# Designing a nanobody against CbiX

The target is CbiX, a cobalamin biosynthesis protein from Oceanospirillum, and the sequence used here may be one domain of it. The site spans a helix, a neighboring strand and nearby loops, offering a mix of charged side chains, nonpolar patches and exposed backbone.

Target sequence: MQQQKKVLVLLAHGSRDPRWQEPFHQLTQQITESQNNPVYLAFMELCSPSLEEVVAQVDSQQYQQLEIIPLFFSAGRHLRHDVPQQIEELARKYPQLSIHLQGPIGLHPKMTQTLTELIQDM

Starting nanobody: QVQLQESGGGLVQSGGSLRLSCAASRNDYRIRVAGWYRQAPGNQRELVASIRYSGDTDYVDSVKGRFTISRDIAENTVYLQMNSLNPEDTAVYYCKGYLLHDLTINAYWGKGTQVTVSS

The predicted pose of the binder on its target:
């Protein structure tokens, strides 16, 4: 089967402060409404759910592909070390899933263009 | 663009040995996690052995003690040493790898290599 059903996971740093978390929950809801793929929000640390907790909820009989989209502006220690280690553990635990890590969304050309335009209007 | 390529398959007598290799076609795509899978005719593809970047390994019970998965980080290559082969090991063997390139990680499959074990 060439087409595989996929799940999207938005990955953010995390915070114990619910006010920090709330914009990410609202963004996740908005993105969910714009497409047919299931969309989850996961945090690297300091609040639930973790990436592992989100992946445990995925119905592996229905979904075979998991796309991780880091909501970061740049690649730091998390993306260069921590996330790859977590993906290695998840790949071992869920061998039926194909897990894909995207580059940080802040480095996407469309993001750069959007920020440029916003700052011009300031 | 980047591909995983298996080699080392062939025809072998029962009790014999084979060594499979799996290499990435580009060195800037670094193997982080790899596994060997096999598929006999009419069956689903099933995991046989896996190895993490740390070197930690896992095996399915039917191959424990007979198969050894290993890697050479410098050569960006994963191996499967298969000893004490029996006809039930006959299958196409596939390599699956998670490759890191430019902050992304994606899963890739090789095209497979045939292993045939005769009586």

The binder has 119 residues, with binding loops called CDR1, CDR2 and CDR3. Numbering runs sequentially along each chain and follows no antibody scheme. All structures and binding effects here are computed, and none has been tested experimentally. Each mutant is built from the best design so far, the incumbent, and compared with it.

1. Does K96Y strengthen the binder's hold on the target? No, predicted binding gets weaker. K96, in the binder's CDR3, donates a hydrogen bond to the backbone of target L97. With tyrosine there, the complex cannot be modeled reliably, so the new contacts are unknown. A rigid ring may be unable to reach the spot that flexible lysine does. K96 stays.

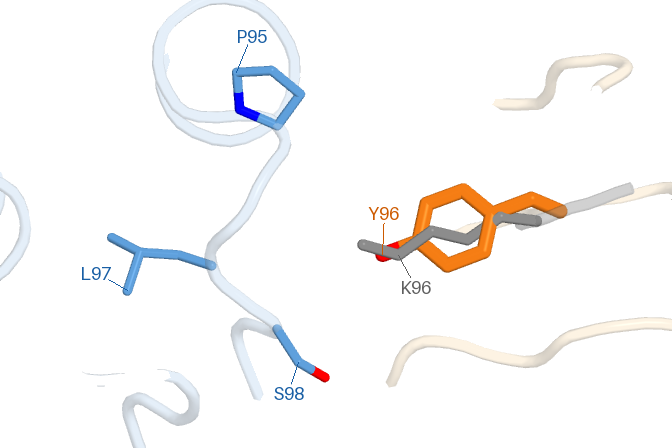
K96Y beside target P95, L97 and S98, with the old side chain in gray, the new one in orange and target residues in blue. Only one of the repeated predictions is pictured each time, with dashes for its possible hydrogen bonds; only those that persist from model to model count as bonds in the text.

2. Does L103R make the binder less effective? Yes, it is predicted to bind less well. The CDR3 leucine rests against target A75, R80 and P104, while the mutant has no dependable placement. Putting a positive charge beside R80 plausibly causes repulsion, and the replacement is dropped.

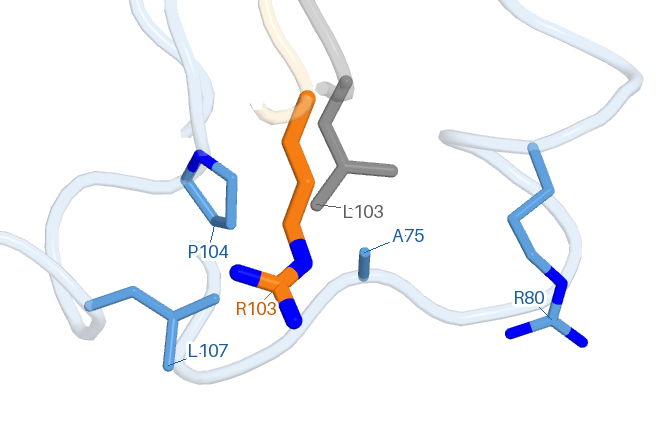
L103R with target A75, R80, P104 and L107.

3. Would Y98V/A107Y help or hurt the interaction? Hurt, according to the prediction. In CDR3, Y98 lies against target A91 and I99 and hydrogen bonds to the backbone of L97 and I99, while binder A107 touches target S98. How the mutant sits is uncertain. Valine lacks tyrosine's reach and hydroxyl, but the added bulk at 107 could also be responsible. Neither replacement is kept.

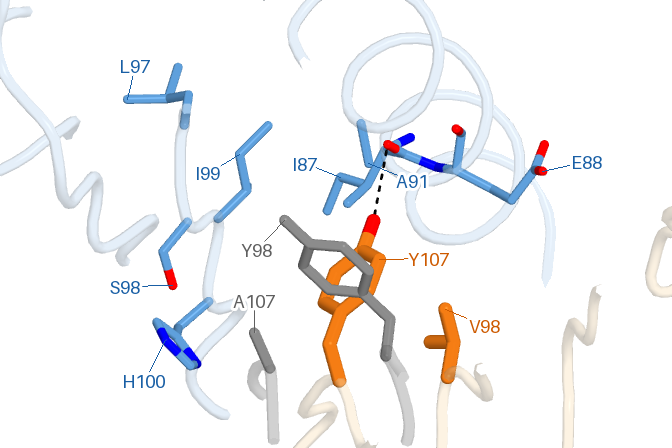
Y98V/A107Y near target A91, L97, S98, I99 and H100.

4. True or false: Y98F/N106R strengthens binding. False; modeled binding gets weaker. Phenylalanine removes the hydroxyl that Y98 offers the target backbone, and arginine replaces a CDR3 asparagine that touches and hydrogen bonds to target H100. No trustworthy arrangement emerges for the mutant, and either change could explain the decline. The starting design remains the incumbent.

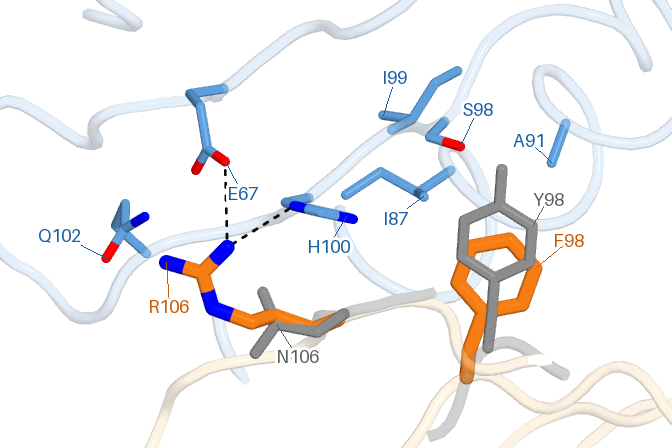
Y98F/N106R near target I87, A91, I99, H100 and Q102.

5. Does V33E/T104V tighten the binder's grip? No, predicted binding stays roughly where it was. Position 33 in CDR1 still touches target E88, now pairing like charges, and position 104 in CDR3 still touches target Q102. Binder Y53 gains a backbone hydrogen bond to E88, while binder R32, R52 and I105 lose packing against E88, R92 and I87, respectively. These shifts do not clearly explain the tie, and the incumbent stands.

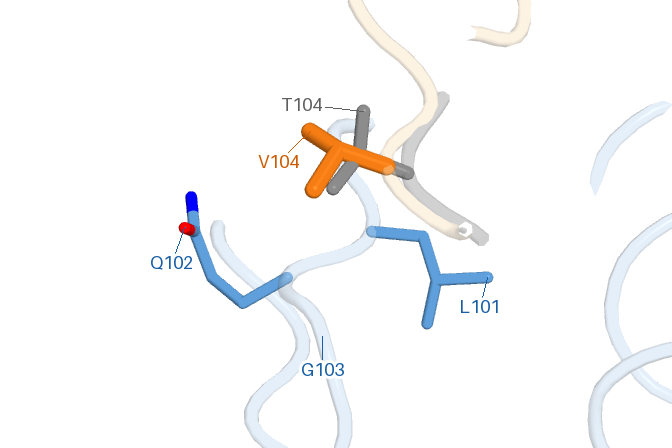
T104V beside target L101, Q102 and G103.

6. Does L103D render the binder less effective? No, it is predicted to be more effective. Aspartate keeps leucine's contact with target A75, gives up P104, and turns simple packing against R80 into a salt bridge. Binder K96 also gains a hydrogen bond to target S98, and binder A107 a backbone hydrogen bond to target H100. Charge matching is a likely reason, consistent with arginine's poor showing here. This mutant becomes the incumbent.

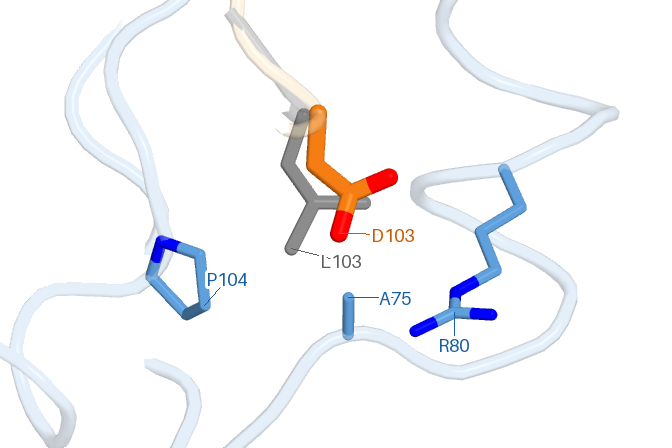
L103D with target A75, R80 and P104.

7. Would R52T/L100M help or hurt? Help, in the model. R52 in CDR2 forms a salt bridge with target E89 but also sits near the positive R92. Threonine gives up the bridge and touches R92 without the like charge. In CDR3, methionine reaches target P84, where leucine had no steady partner. Binder V33 picks up R92 and binder D103 picks up P104, though binder D58 loses its salt bridge to R92. Less repulsion, better packing or both may account for the gain, and both replacements carry forward.

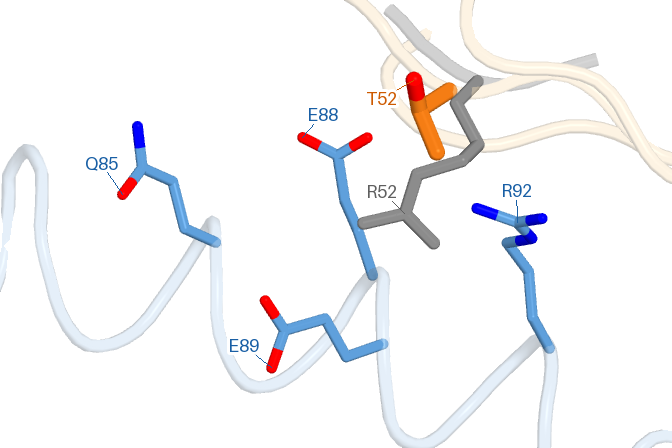
R52T near target Q85, E88, E89 and R92.

8. True or false: Y98F alone strengthens binding. False; predicted binding is far weaker. The incumbent's tyrosine nestles against target I87, A91 and I99 and hydrogen bonds to the backbone of L97 and I99. Phenylalanine lacks only the hydroxyl, yet the binder can no longer be placed with confidence. This suggests that the hydroxyl's bonds anchor the interface in a way the ring alone cannot. Y98 stays.

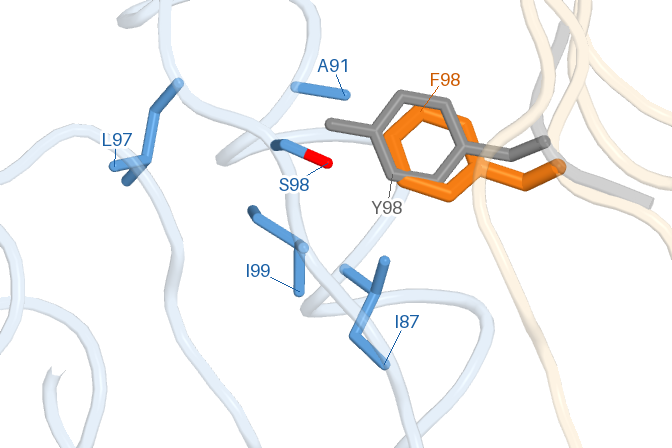
Y98F among target I87, A91, L97, S98 and I99.

9. Does V33Y strengthen the hold on the target? Yes, computed binding improves. Valine touches target E88 and R92, and tyrosine keeps both while adding A91. The salt bridge from binder D58 to R92 also returns. The broad ring probably covers this face of the helix more fully than valine can, and Y33 joins the incumbent.

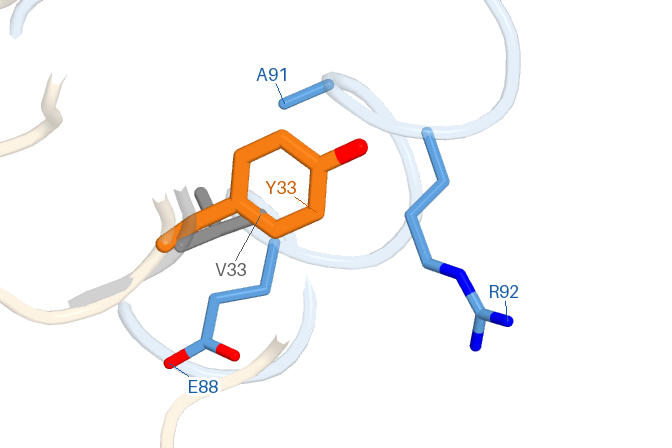
V33Y against target E88, A91 and R92.

10. Does M100Y/I105L make the binder less effective? No, it is predicted to be about equally effective. Where methionine rests on target P84, tyrosine only grazes P84 and R80. At 105 in CDR3, leucine keeps P84 and the backbone hydrogen bond with target L101, but shifts its packing from L101 to I87. Binder D103 also loses P104. The rearrangement brings no clear benefit, so the incumbent stays.

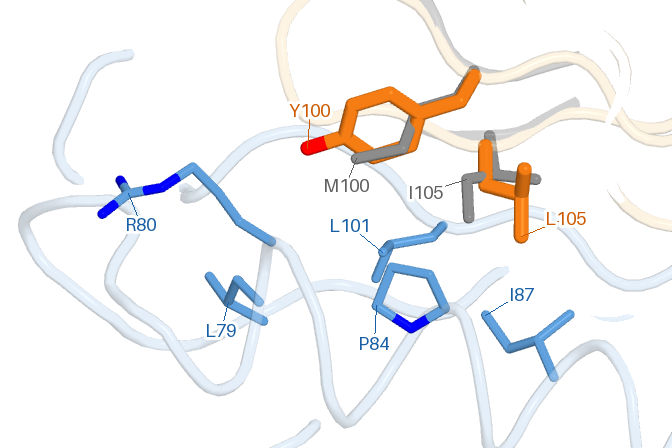
M100Y/I105L near target L79, R80, P84, I87 and L101.

11. Would I105L by itself help or hurt? Neither, really, as modeled. Leucine again trades packing on target L101 for I87 and keeps P84, while binder N106 gains packing against target H100. The hydrogen bond with L101 survives, and since it joins backbone to backbone, it needs no particular side chain. The nonpolar patch seems to accept either isomer. I105 is retained.

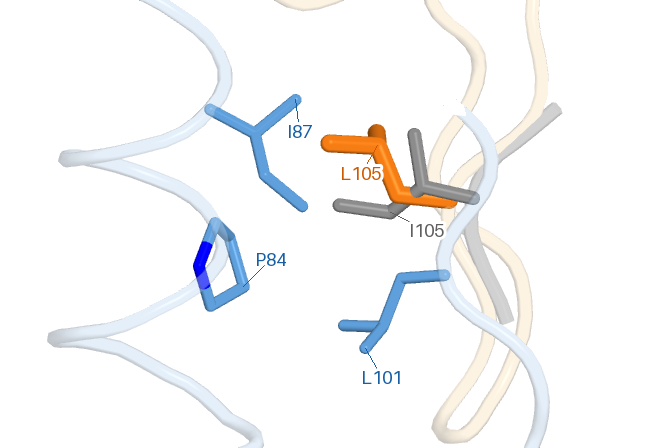
I105L with target P84, I87 and L101.

12. True or false: Y53E/D103S strengthens binding. False; predicted binding is essentially unchanged. Position 53 in CDR2 keeps its backbone hydrogen bond to target E88 but brings a like charge close to it. In this incumbent, D103 touches target A75 and P104 and no longer shows the R80 salt bridge, which may be why serine is tolerated despite merely brushing these and nearby residues. Binder M100 gains contact with R80. Neither replacement is adopted.

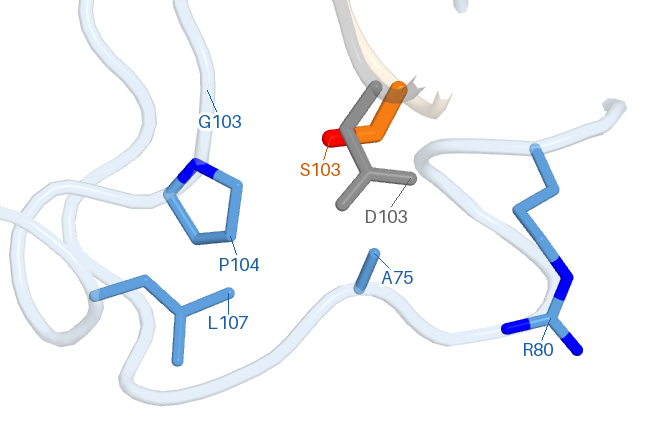
D103S near target A75, R80, G103, P104 and L107.

13. Does A34V/Y53K give the binder a firmer hold? Yes, binding is predicted to strengthen. Neither alanine nor valine at CDR1 position 34 makes steady target contact, and K53 keeps the backbone hydrogen bond to target E88. Binder T52 and D58 both lose their contacts with target R92, so the contacts do not explain the gain. Lysine may complement E88's charge, or valine may steady the binder internally. The pair enters the incumbent together.

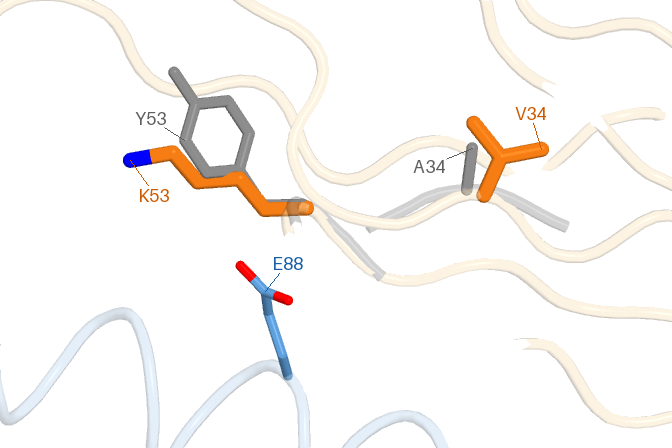
A34V/Y53K with target E88.

14. Does I105L make this new incumbent less effective? No, expected binding is about the same. Packing once more moves from target L101 to I87, with P84 and the backbone hydrogen bond preserved. Binder D58 regains its salt bridge to target R92 without evident benefit, suggesting that this bridge is not decisive. Isoleucine stays.

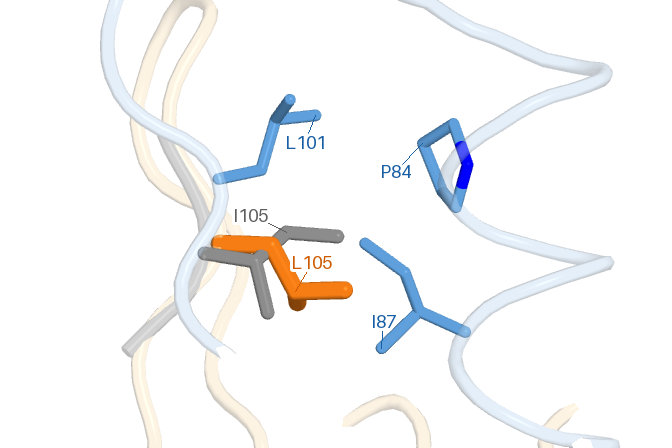
I105L beside target P84, I87 and L101.

15. Would R32E help or hurt the interaction? Hurt, the prediction says. R32 in CDR1 lies against target P84 and E88 and forms a salt bridge with E88. Glutamate loses both the packing and the bridge, leaving a negative charge near E88. Since other mutants tolerate glutamate near E88, losing arginine's contacts may matter more than the repulsion itself. R32 is kept.

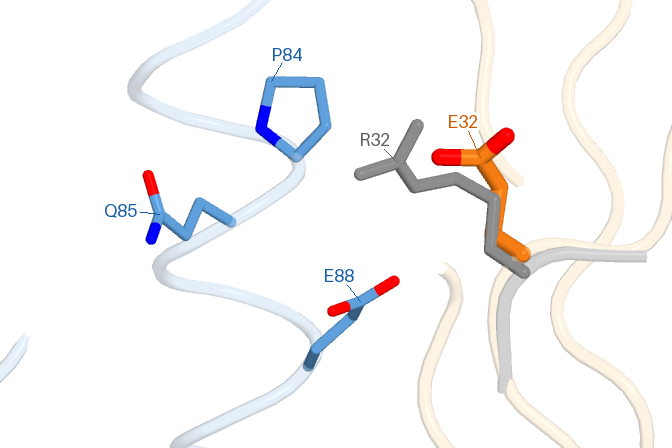
R32E near target P84, Q85 and E88.

16. True or false: Y33P/A107V strengthens binding. False; modeled binding is much weaker. Binder Y33 covers target E88, A91 and R92, and binder A107 makes a backbone hydrogen bond to target H100. The mutant's position is too uncertain to assign contacts. Proline removes the aromatic ring and may distort CDR1, while valine could crowd the target strand, but their effects cannot be separated. Both are discarded.

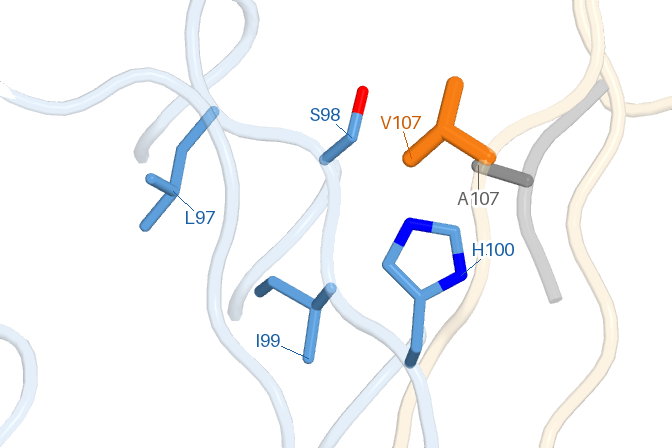
A107V, with the mutant laid onto the earlier design's pose, near target L97, S98, I99 and H100.

The best design overall is mutant 13, which carries V33Y/A34V/R52T/Y53K/L100M/L103D. It is predicted to bind far better than the starting nanobody, and its interface is modeled with confidence.

Final nanobody: QVQLQESGGGLVQSGGSLRLSCAASRNDYRIRYVGWYRQAPGNQRELVASITKSGDTDYVDSVKGRFTISRDIAENTVYLQMNSLNPEDTAVYYCKGYLMHDDTINAYWGKGTQVTVSS

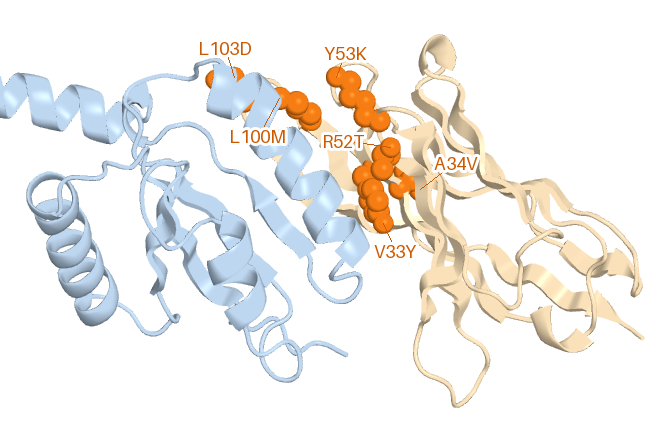
The whole final complex, with the target in pale blue, the binder in pale orange and side chains that differ from the start as orange spheres.

So what does CbiX want from a binder? Along its strand and the adjoining loop, the predictions favor hydrogen bonding. The clearest requirement is tyrosine at binder position 98, with its ring against target I87, A91 and I99 and its hydroxyl available to the backbone. Lysine at 96 bonds to target L97 and S98. Binder I105, N106 and A107 extend the network to target L101 and H100, with isoleucine or leucine serving equally at 105. Framework residues Y37 and L47 meet target P95, though their importance is untested.

On the helix, the predictions favor arginine at binder position 32 to pair with target E88, and tyrosine at 33 to cover E88, A91 and R92. They also favor neutral T52 together with flexible, nonpolar M100, and V34 together with positive K53, although these binder replacements are supported only as pairs. At 103, near target R80, aspartate does better than leucine, and serine appears tolerable.

The changes to avoid, by these predictions, are removing the hydroxyl of Y98, swapping K96 for tyrosine, reversing the charge at 32, placing arginine at 103, and combining proline at 33 with valine at 107.